Scientist: The target is a thioredoxin-like fold domain-containing protein from Marinobacter sp. ELB17.

Target sequence: MVGGAVFGPTVKRVLDTDPDIDAVRNMESPRELQDAYYELVKGLPAIVQGSGPRHIYVMFDPNCPVCHTYYSQVSNDVASGRVTVHWLPAIIFADQRSSLTVSAALAASVNSDDGGVGMLKRVMTEPGFINAIDQSDRVPALTPFMEPVLKNTAVMAMAKAETPLLIFQTSEGGLSISGGIPVGGYIGTIGAKNP

Starting minibinder: MSREQREIKRRIRRELREAAEDLPGDSTFDEIFALIMEVLRRNGVDLFPEDDDDDDEEERRRRREDFAIFLNLLRDELRELLYLFLRRRRRR

Structure prediction before any mutation:
Amino acid sequence: MVGGAVFGPTVKRVLDTDPDIDAVRNMESPRELQDAYYELVKGLPAIVQGSGPRHIYVMFDPNCPVCHTYYSQVSNDVASGRVTVHWLPAIIFADQRSSLTVSAALAASVNSDDGGVGMLKRVMTEPGFINAIDQSDRVPALTPFMEPVLKNTAVMAMAKAETPLLIFQTSEGGLSISGGIPVGGYIGTIGAKNP
Amino acid sequence: MSREQREIKRRIRRELREAAEDLPGDSTFDEIFALIMEVLRRNGVDLFPEDDDDDDEEERRRRREDFAIFLNLLRDELRELLYLFLRRRRRR
Repeated sequence: MVGGAVFGPTVKRVLDTDPDIDAVRNMESPRELQDAYYELVKGLPAIVQGSGPRHIYVMFDPNCPVCHTYYSQVSNDVASGRVTVHWLPAIIFADQRSSLTVSAALAASVNSDDGGVGMLKRVMTEPGFINAIDQSDRVPALTPFMEPVLKNTAVMAMAKAETPLLIFQTSEGGLSISGGIPVGGYIGTIGAKNP
Repeated sequence: MSREQREIKRRIRRELREAAEDLPGDSTFDEIFALIMEVLRRNGVDLFPEDDDDDDEEERRRRREDFAIFLNLLRDELRELLYLFLRRRRRR
């Protein structure tokens, strides 16, 4: 038996990985796969920033400059009460040890008194803080959190291995997944729980 | 990249398909992910390299290659497998 038979042409075609046919992003996947994927994403421990009714899940790598830019931009929407951002540390830069160690520190910080919000801010805005974490003698204590980071990375890569990866449910009920900083006006498309 | 990397990928793919045949139908995503990580480790794809603070360019290159194998497998092989497990857990 039979690895080939399980992944025969019929199964491969259903799950075709052409980037432009990204099944969830292009709305061509069965709705049940979209729902299952979104439930998987929602179940990942995250640093929760803000309390607004529109929820955005963001997969990011601490060393990604576009992620730093997005943090600064979306923090305005957090401060104005429009969104809650759920930050999920992951890895896109395989040659940067600090992508793993700092993501692990961020994953561990979910358990802290502020849920990791302070550490996230320093990672995203304070020059040198990434290196300070990576050089710390506390890195060995982060080992239990490295596998959760790889799990986040796997979940990201099921859709698209790109950071920042933004995942949210639209007001129409579908799932939006996009990499990079969105074109303006996207926040209005996010489904909100009426206050 | 290399012939060796392609051979490692083929072996991992085979082992994952074989292991998936033996998984209970009620396996959780975490259990499936742990199996994937174990198969990768057994085949020398080490995503948790030892803490080595020497400035070793060849070590950094090797880590990039291992992670590229991981991401490639996720996009082209493991994504398909994970979606199959997600569909299997859906009630009839």

Colleague: All structures and outcomes here are computed predictions, and none is confirmed by experiment.

Scientist: What happens with F to A at binder position 33 and R to Q at position 75?

Colleague: The modelled interface deteriorates sharply. From the binder's second helix, F33 lies against target E147, L150, K151 and A154, while R75 only grazes A157. The variant has no reliable placement. Losing the ring is the likelier cause, though the substitutions come together.

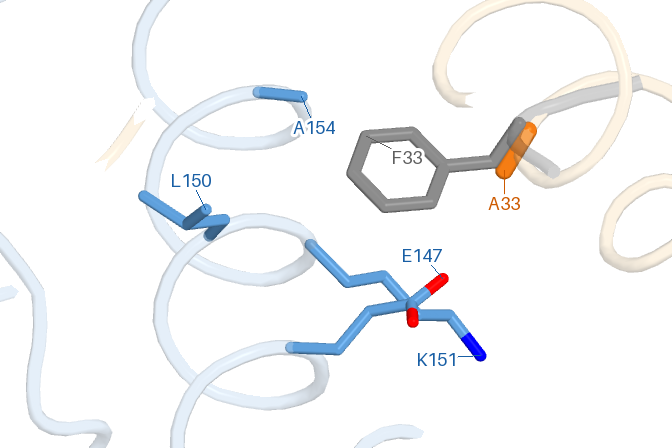
F to A at position 33 near target E147, L150, K151 and A154, with the old side chain gray, the new orange and the target blue. These views use one predicted model apiece and draw its polar contacts as dashes; a bond that most other predictions lack is treated as absent in the text.

Scientist: And L to M at position 74, in the third helix?

Colleague: The modelled interface improves greatly, making this the running best. Both side chains touch target A154, but the binder shifts. Its F70, L78 and L86 gain contacts with target A154, M158 and A36 respectively, while its R79 and Y83 leave M158. Flexible methionine may let the helix settle better.

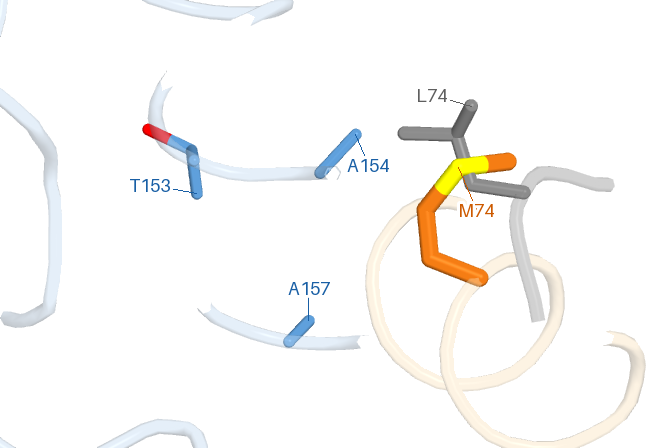
L to M at position 74, beside target T153, A154 and A157.

Scientist: Next, I to Q at position 32 with F to K at position 67?

Colleague: There is a large deterioration, and the binder's placement becomes uncertain. Binder I32 has no lasting target contact, but F67 rests on target I91, A94 and T153. A charged lysine probably suits that mostly nonpolar patch poorly, though losing I32 could also disturb the binder's fold.

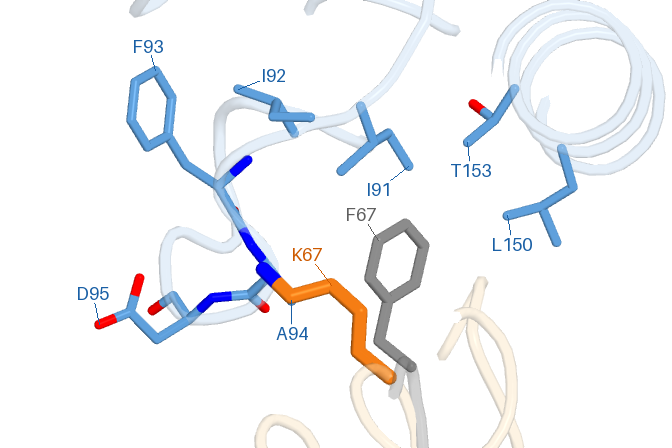
F to K at position 67, near target I91, A94, L150 and T153.

Scientist: How about A to F at position 20 and R to K at position 75?

Colleague: The modelled interface holds about level despite a shift, so neither is kept. Position 20, in the first helix, makes no stable target contact either way, and lysine brushes target A157 just as arginine does.

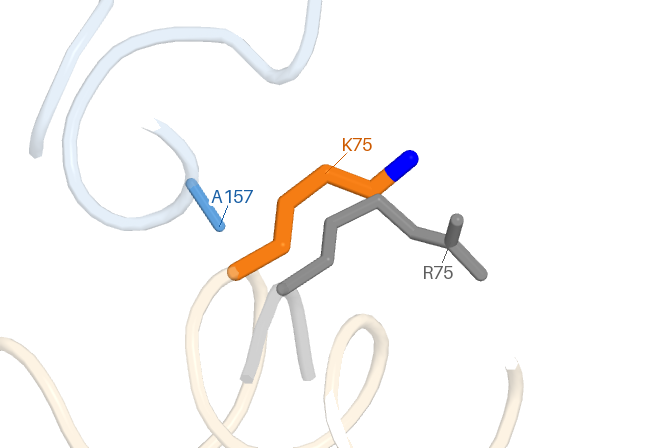
R to K at position 75, beside target A157.

Scientist: What does M to D at position 37 do?

Colleague: It makes the modelled interface much worse. Binder M37 only skims target L150, yet with aspartate no dependable arrangement emerges. That light contact explains little. Perhaps a negative charge is unwelcome near target L150 and E147, or the second helix is destabilized.

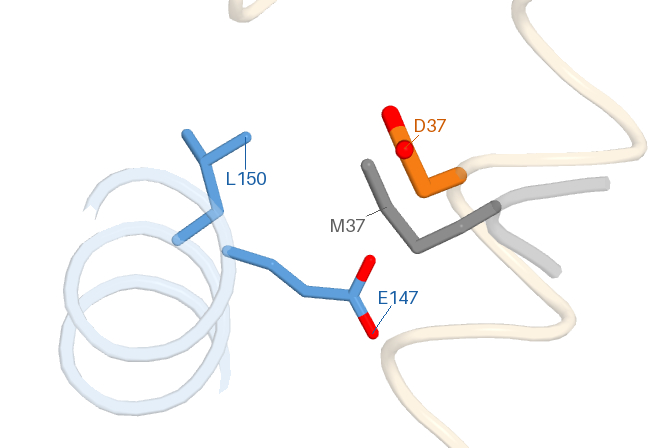
M to D at position 37, near target E147 and L150.

Scientist: What about R to A at position 64 and Y to R at position 83?

Colleague: The modelled interface is essentially unchanged, and the running best stands. Binder position 64 loses its salt bridge to target D95 but touches A94 and D95. Position 83 leaves target V24 and trades a hydrogen bond to E28 for a salt bridge. Loss and gain may cancel.

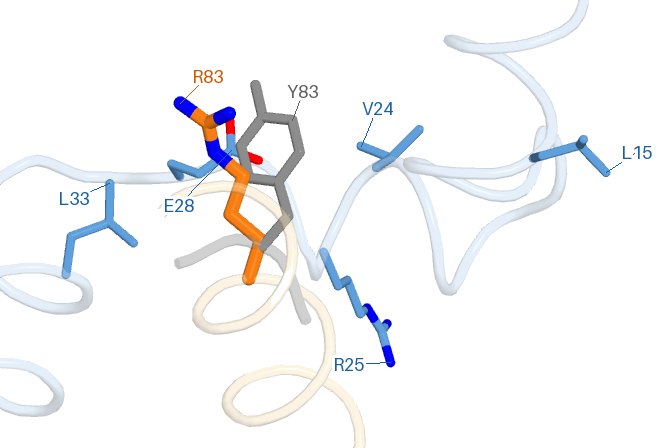
Y to R at position 83, near target V24, R25 and E28.

Scientist: And D to G at position 30 with L to R at position 81?

Colleague: The modelled interface deteriorates badly. Glycine cannot keep binder D30's salt bridge to target K151, while position 81 has no firm contact before or after. The binder shifts, and although its R75 and L82 gain contacts, its F70 leaves target T153 and A154. Either substitution could contribute.

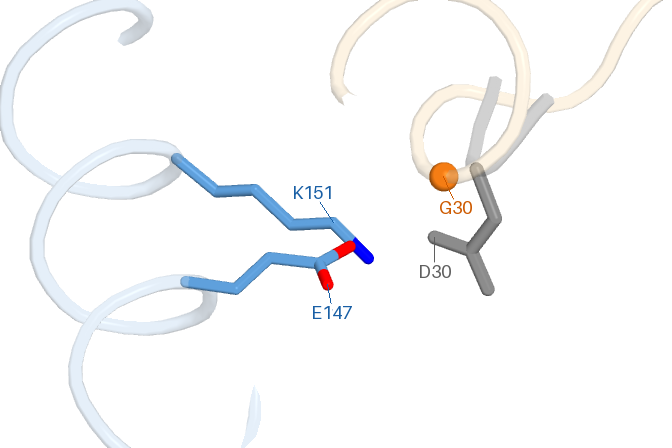
D to G at position 30, near target E147 and K151.

Scientist: Suppose we take F to Y at position 29 and D to T at position 30?

Colleague: Here the deterioration is large, with no trustworthy model of the complex. Binder F29 nestles against target L40, K151 and V155, where an added hydroxyl may be hard to bury. Threonine also removes the charge that pairs with K151. These effects can't be separated.

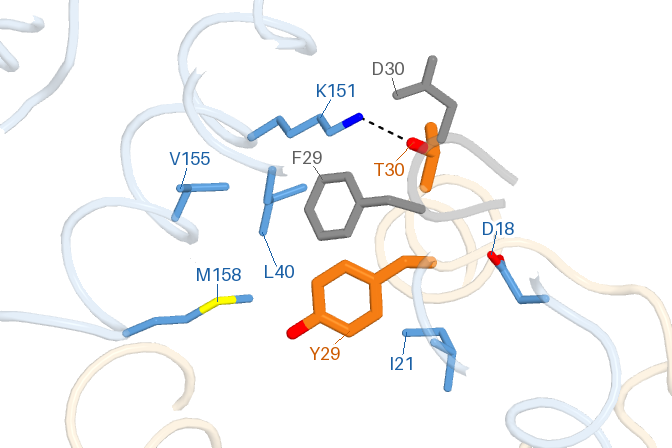
F to Y at position 29 and D to T at position 30, near target L40, K151, V155 and M158.

Scientist: What of F to L at position 70 and L to F at position 81?

Colleague: The modelled interface gets far worse. Binder F70 spans target L150, T153 and A154, whereas leucine keeps only L150 as the binder moves. Position 81 still makes no lasting contact, so the lost coverage is a plausible cause.

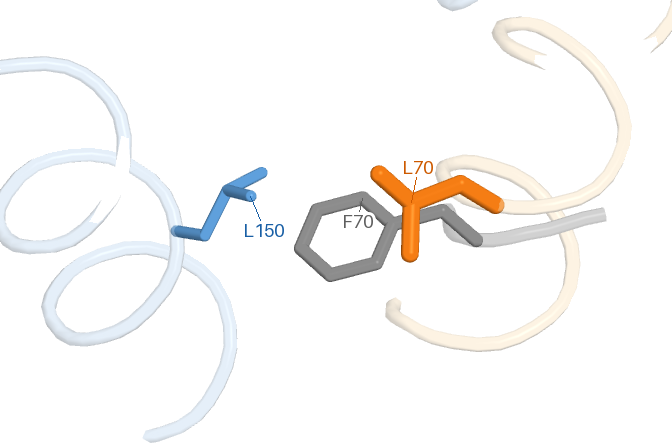
F to L at position 70, beside target L150.

Scientist: Then F to V at position 33 with R to K at position 90?

Colleague: That brings a steep deterioration, leaving the binder without a clear placement. Its R90 has no persistent contact in the running best, which points toward F33. Valine, like alanine, is probably too small to cover the target from E147 to A154.

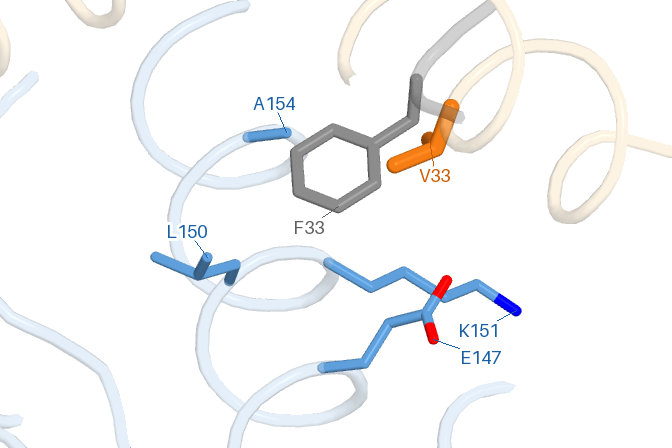
F to V at position 33, facing target E147, L150, K151 and A154.

Scientist: How do L to F at position 82 and Y to A at position 83 fare?

Colleague: The modelled interface improves, and this becomes the running best. Binder L82 touches only target L33, while phenylalanine also reaches A36, Y37, L40 and M158. Alanine gives up tyrosine's contacts with V24 and E28. In the shifted complex, binder L78 meets target A154, and binder D52 gains a backbone hydrogen bond with R97. The ring seems to fill a hydrophobic pocket, though the smaller neighbour may help.

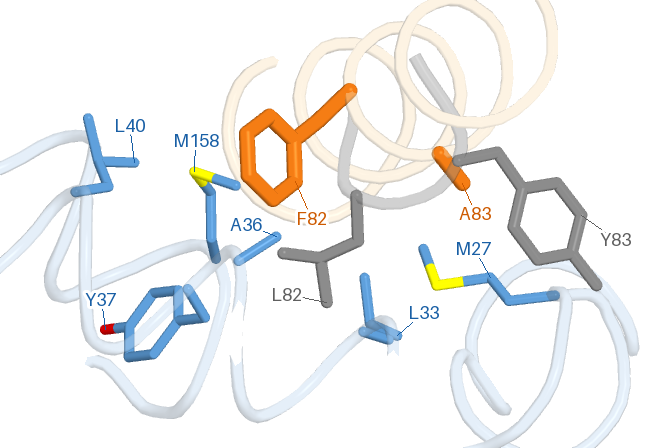
L to F at position 82 and Y to A at position 83, near target L33, A36, Y37, L40 and M158.

Scientist: And F to L at position 70, now with D to S at position 76?

Colleague: The modelled interface deteriorates severely. Leucine holds none of the ring's contacts with target L150, T153 and A154, and position 76 has no regular contact either way. Both variants carrying this leucine suffer, which suggests the ring matters.

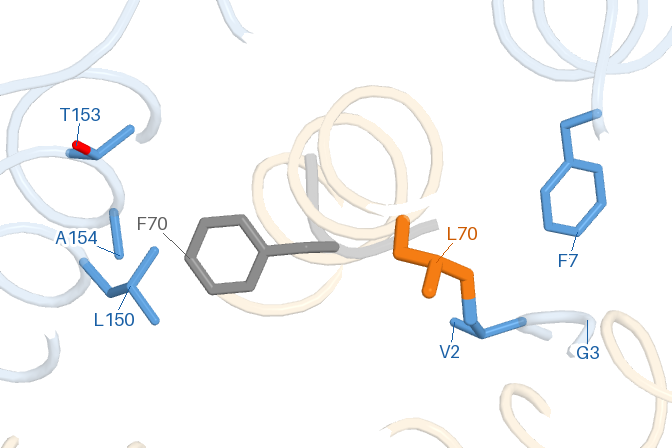
F to L at position 70, with target L150, T153 and A154.

Scientist: What about L to I at position 78 alone?

Colleague: The modelled interface deteriorates. Isoleucine keeps target M158 but loses A154. The binder shifts, losing its D52 hydrogen bond and its F67 contact with target T153. Branching nearer the backbone probably fits this spot less well.

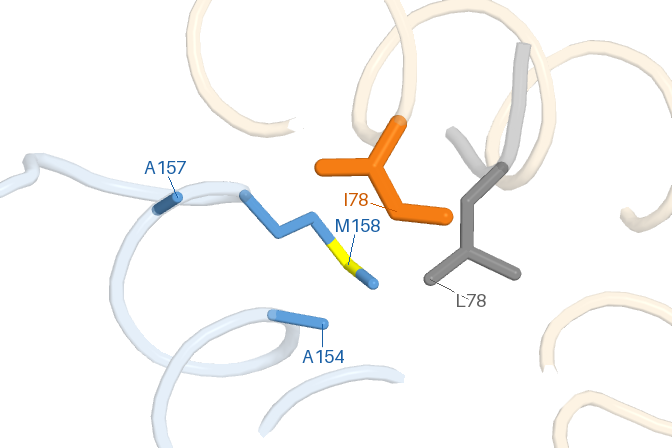
L to I at position 78, beside target A154, A157 and M158.

Scientist: And F to Y at position 70 with L to F at position 78?

Colleague: A heavy deterioration follows. Tyrosine hydrogen-bonds to the backbone of target L150 and keeps T153 but loses A154, while binder F78 retains A154 and M158. Elsewhere, binder F29, D52 and F67 lose contacts with target M158, R97 and T153 respectively. The extra bulk from either substitution may displace the binder.

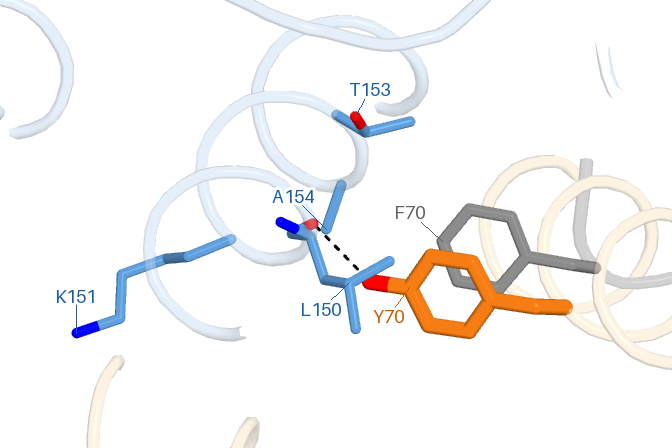
F to Y at position 70, near target L150, K151, T153 and A154.

Scientist: What about the loop, with F to I at position 48 and D to P at position 51?

Colleague: The modelled interface improves, so both are kept. Position 48 trades target L100 for M146 and E147 while holding L150, and proline meets P140 where aspartate had no stable contact. Binder P49 takes over L100, binder R17 and E77 reach V14, and the D52 hydrogen bond goes. Proline may stiffen the loop, but either substitution could be responsible.

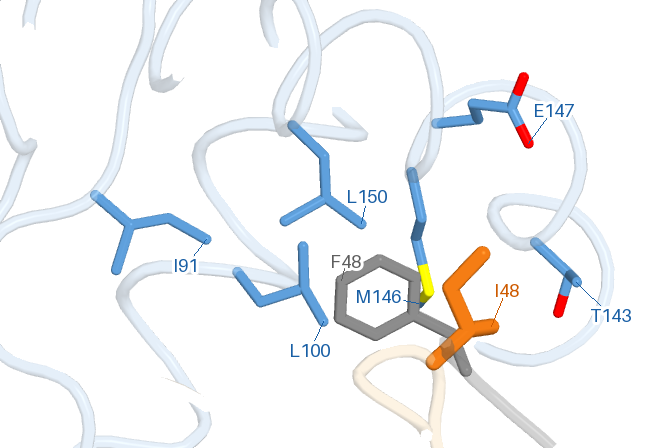
F to I at position 48, near target L100, M146, E147 and L150.

Scientist: Which design is best overall?

Colleague: That last variant, carrying M74, F82, A83, I48 and P51. Its predicted interface is confident and far better than the starting one.

Final sequence: MSREQREIKRRIRRELREAAEDLPGDSTFDEIFALIMEVLRRNGVDLIPEPDDDDDEEERRRRREDFAIFLNLMRDELRELFALFLRRRRRR

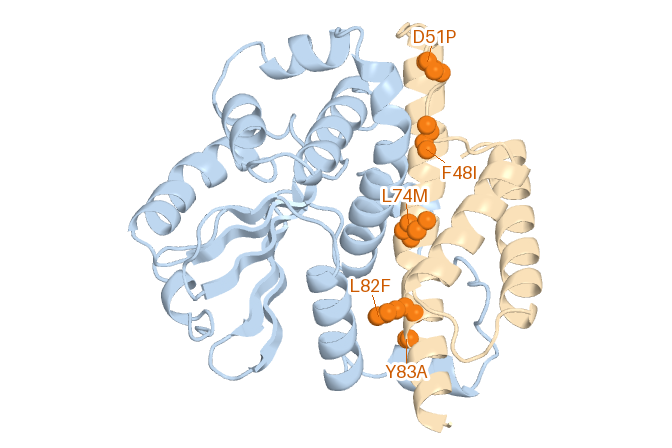
The final complex, with the target pale blue, the binder pale orange and side chains that differ from the start as orange spheres.

Scientist: So what does this target want from a binder?

Colleague: The predictions favor hydrophobic coverage of the target helix from M146 to M158 and the patches beside it. That means phenylalanine at binder positions 29, 33, 67, 70 and 82, methionine at 74, leucine at 78, and I48 together with P51 in the loop. They also favor keeping D30 paired with target K151, while position 20 tolerates phenylalanine and 75 lysine. They argue against smaller residues at 33 or 70, isoleucine at 78 and aspartate at 37. Lysine at 67 and tyrosine at 29 or 70 also look unfavorable, though that evidence comes only from paired substitutions.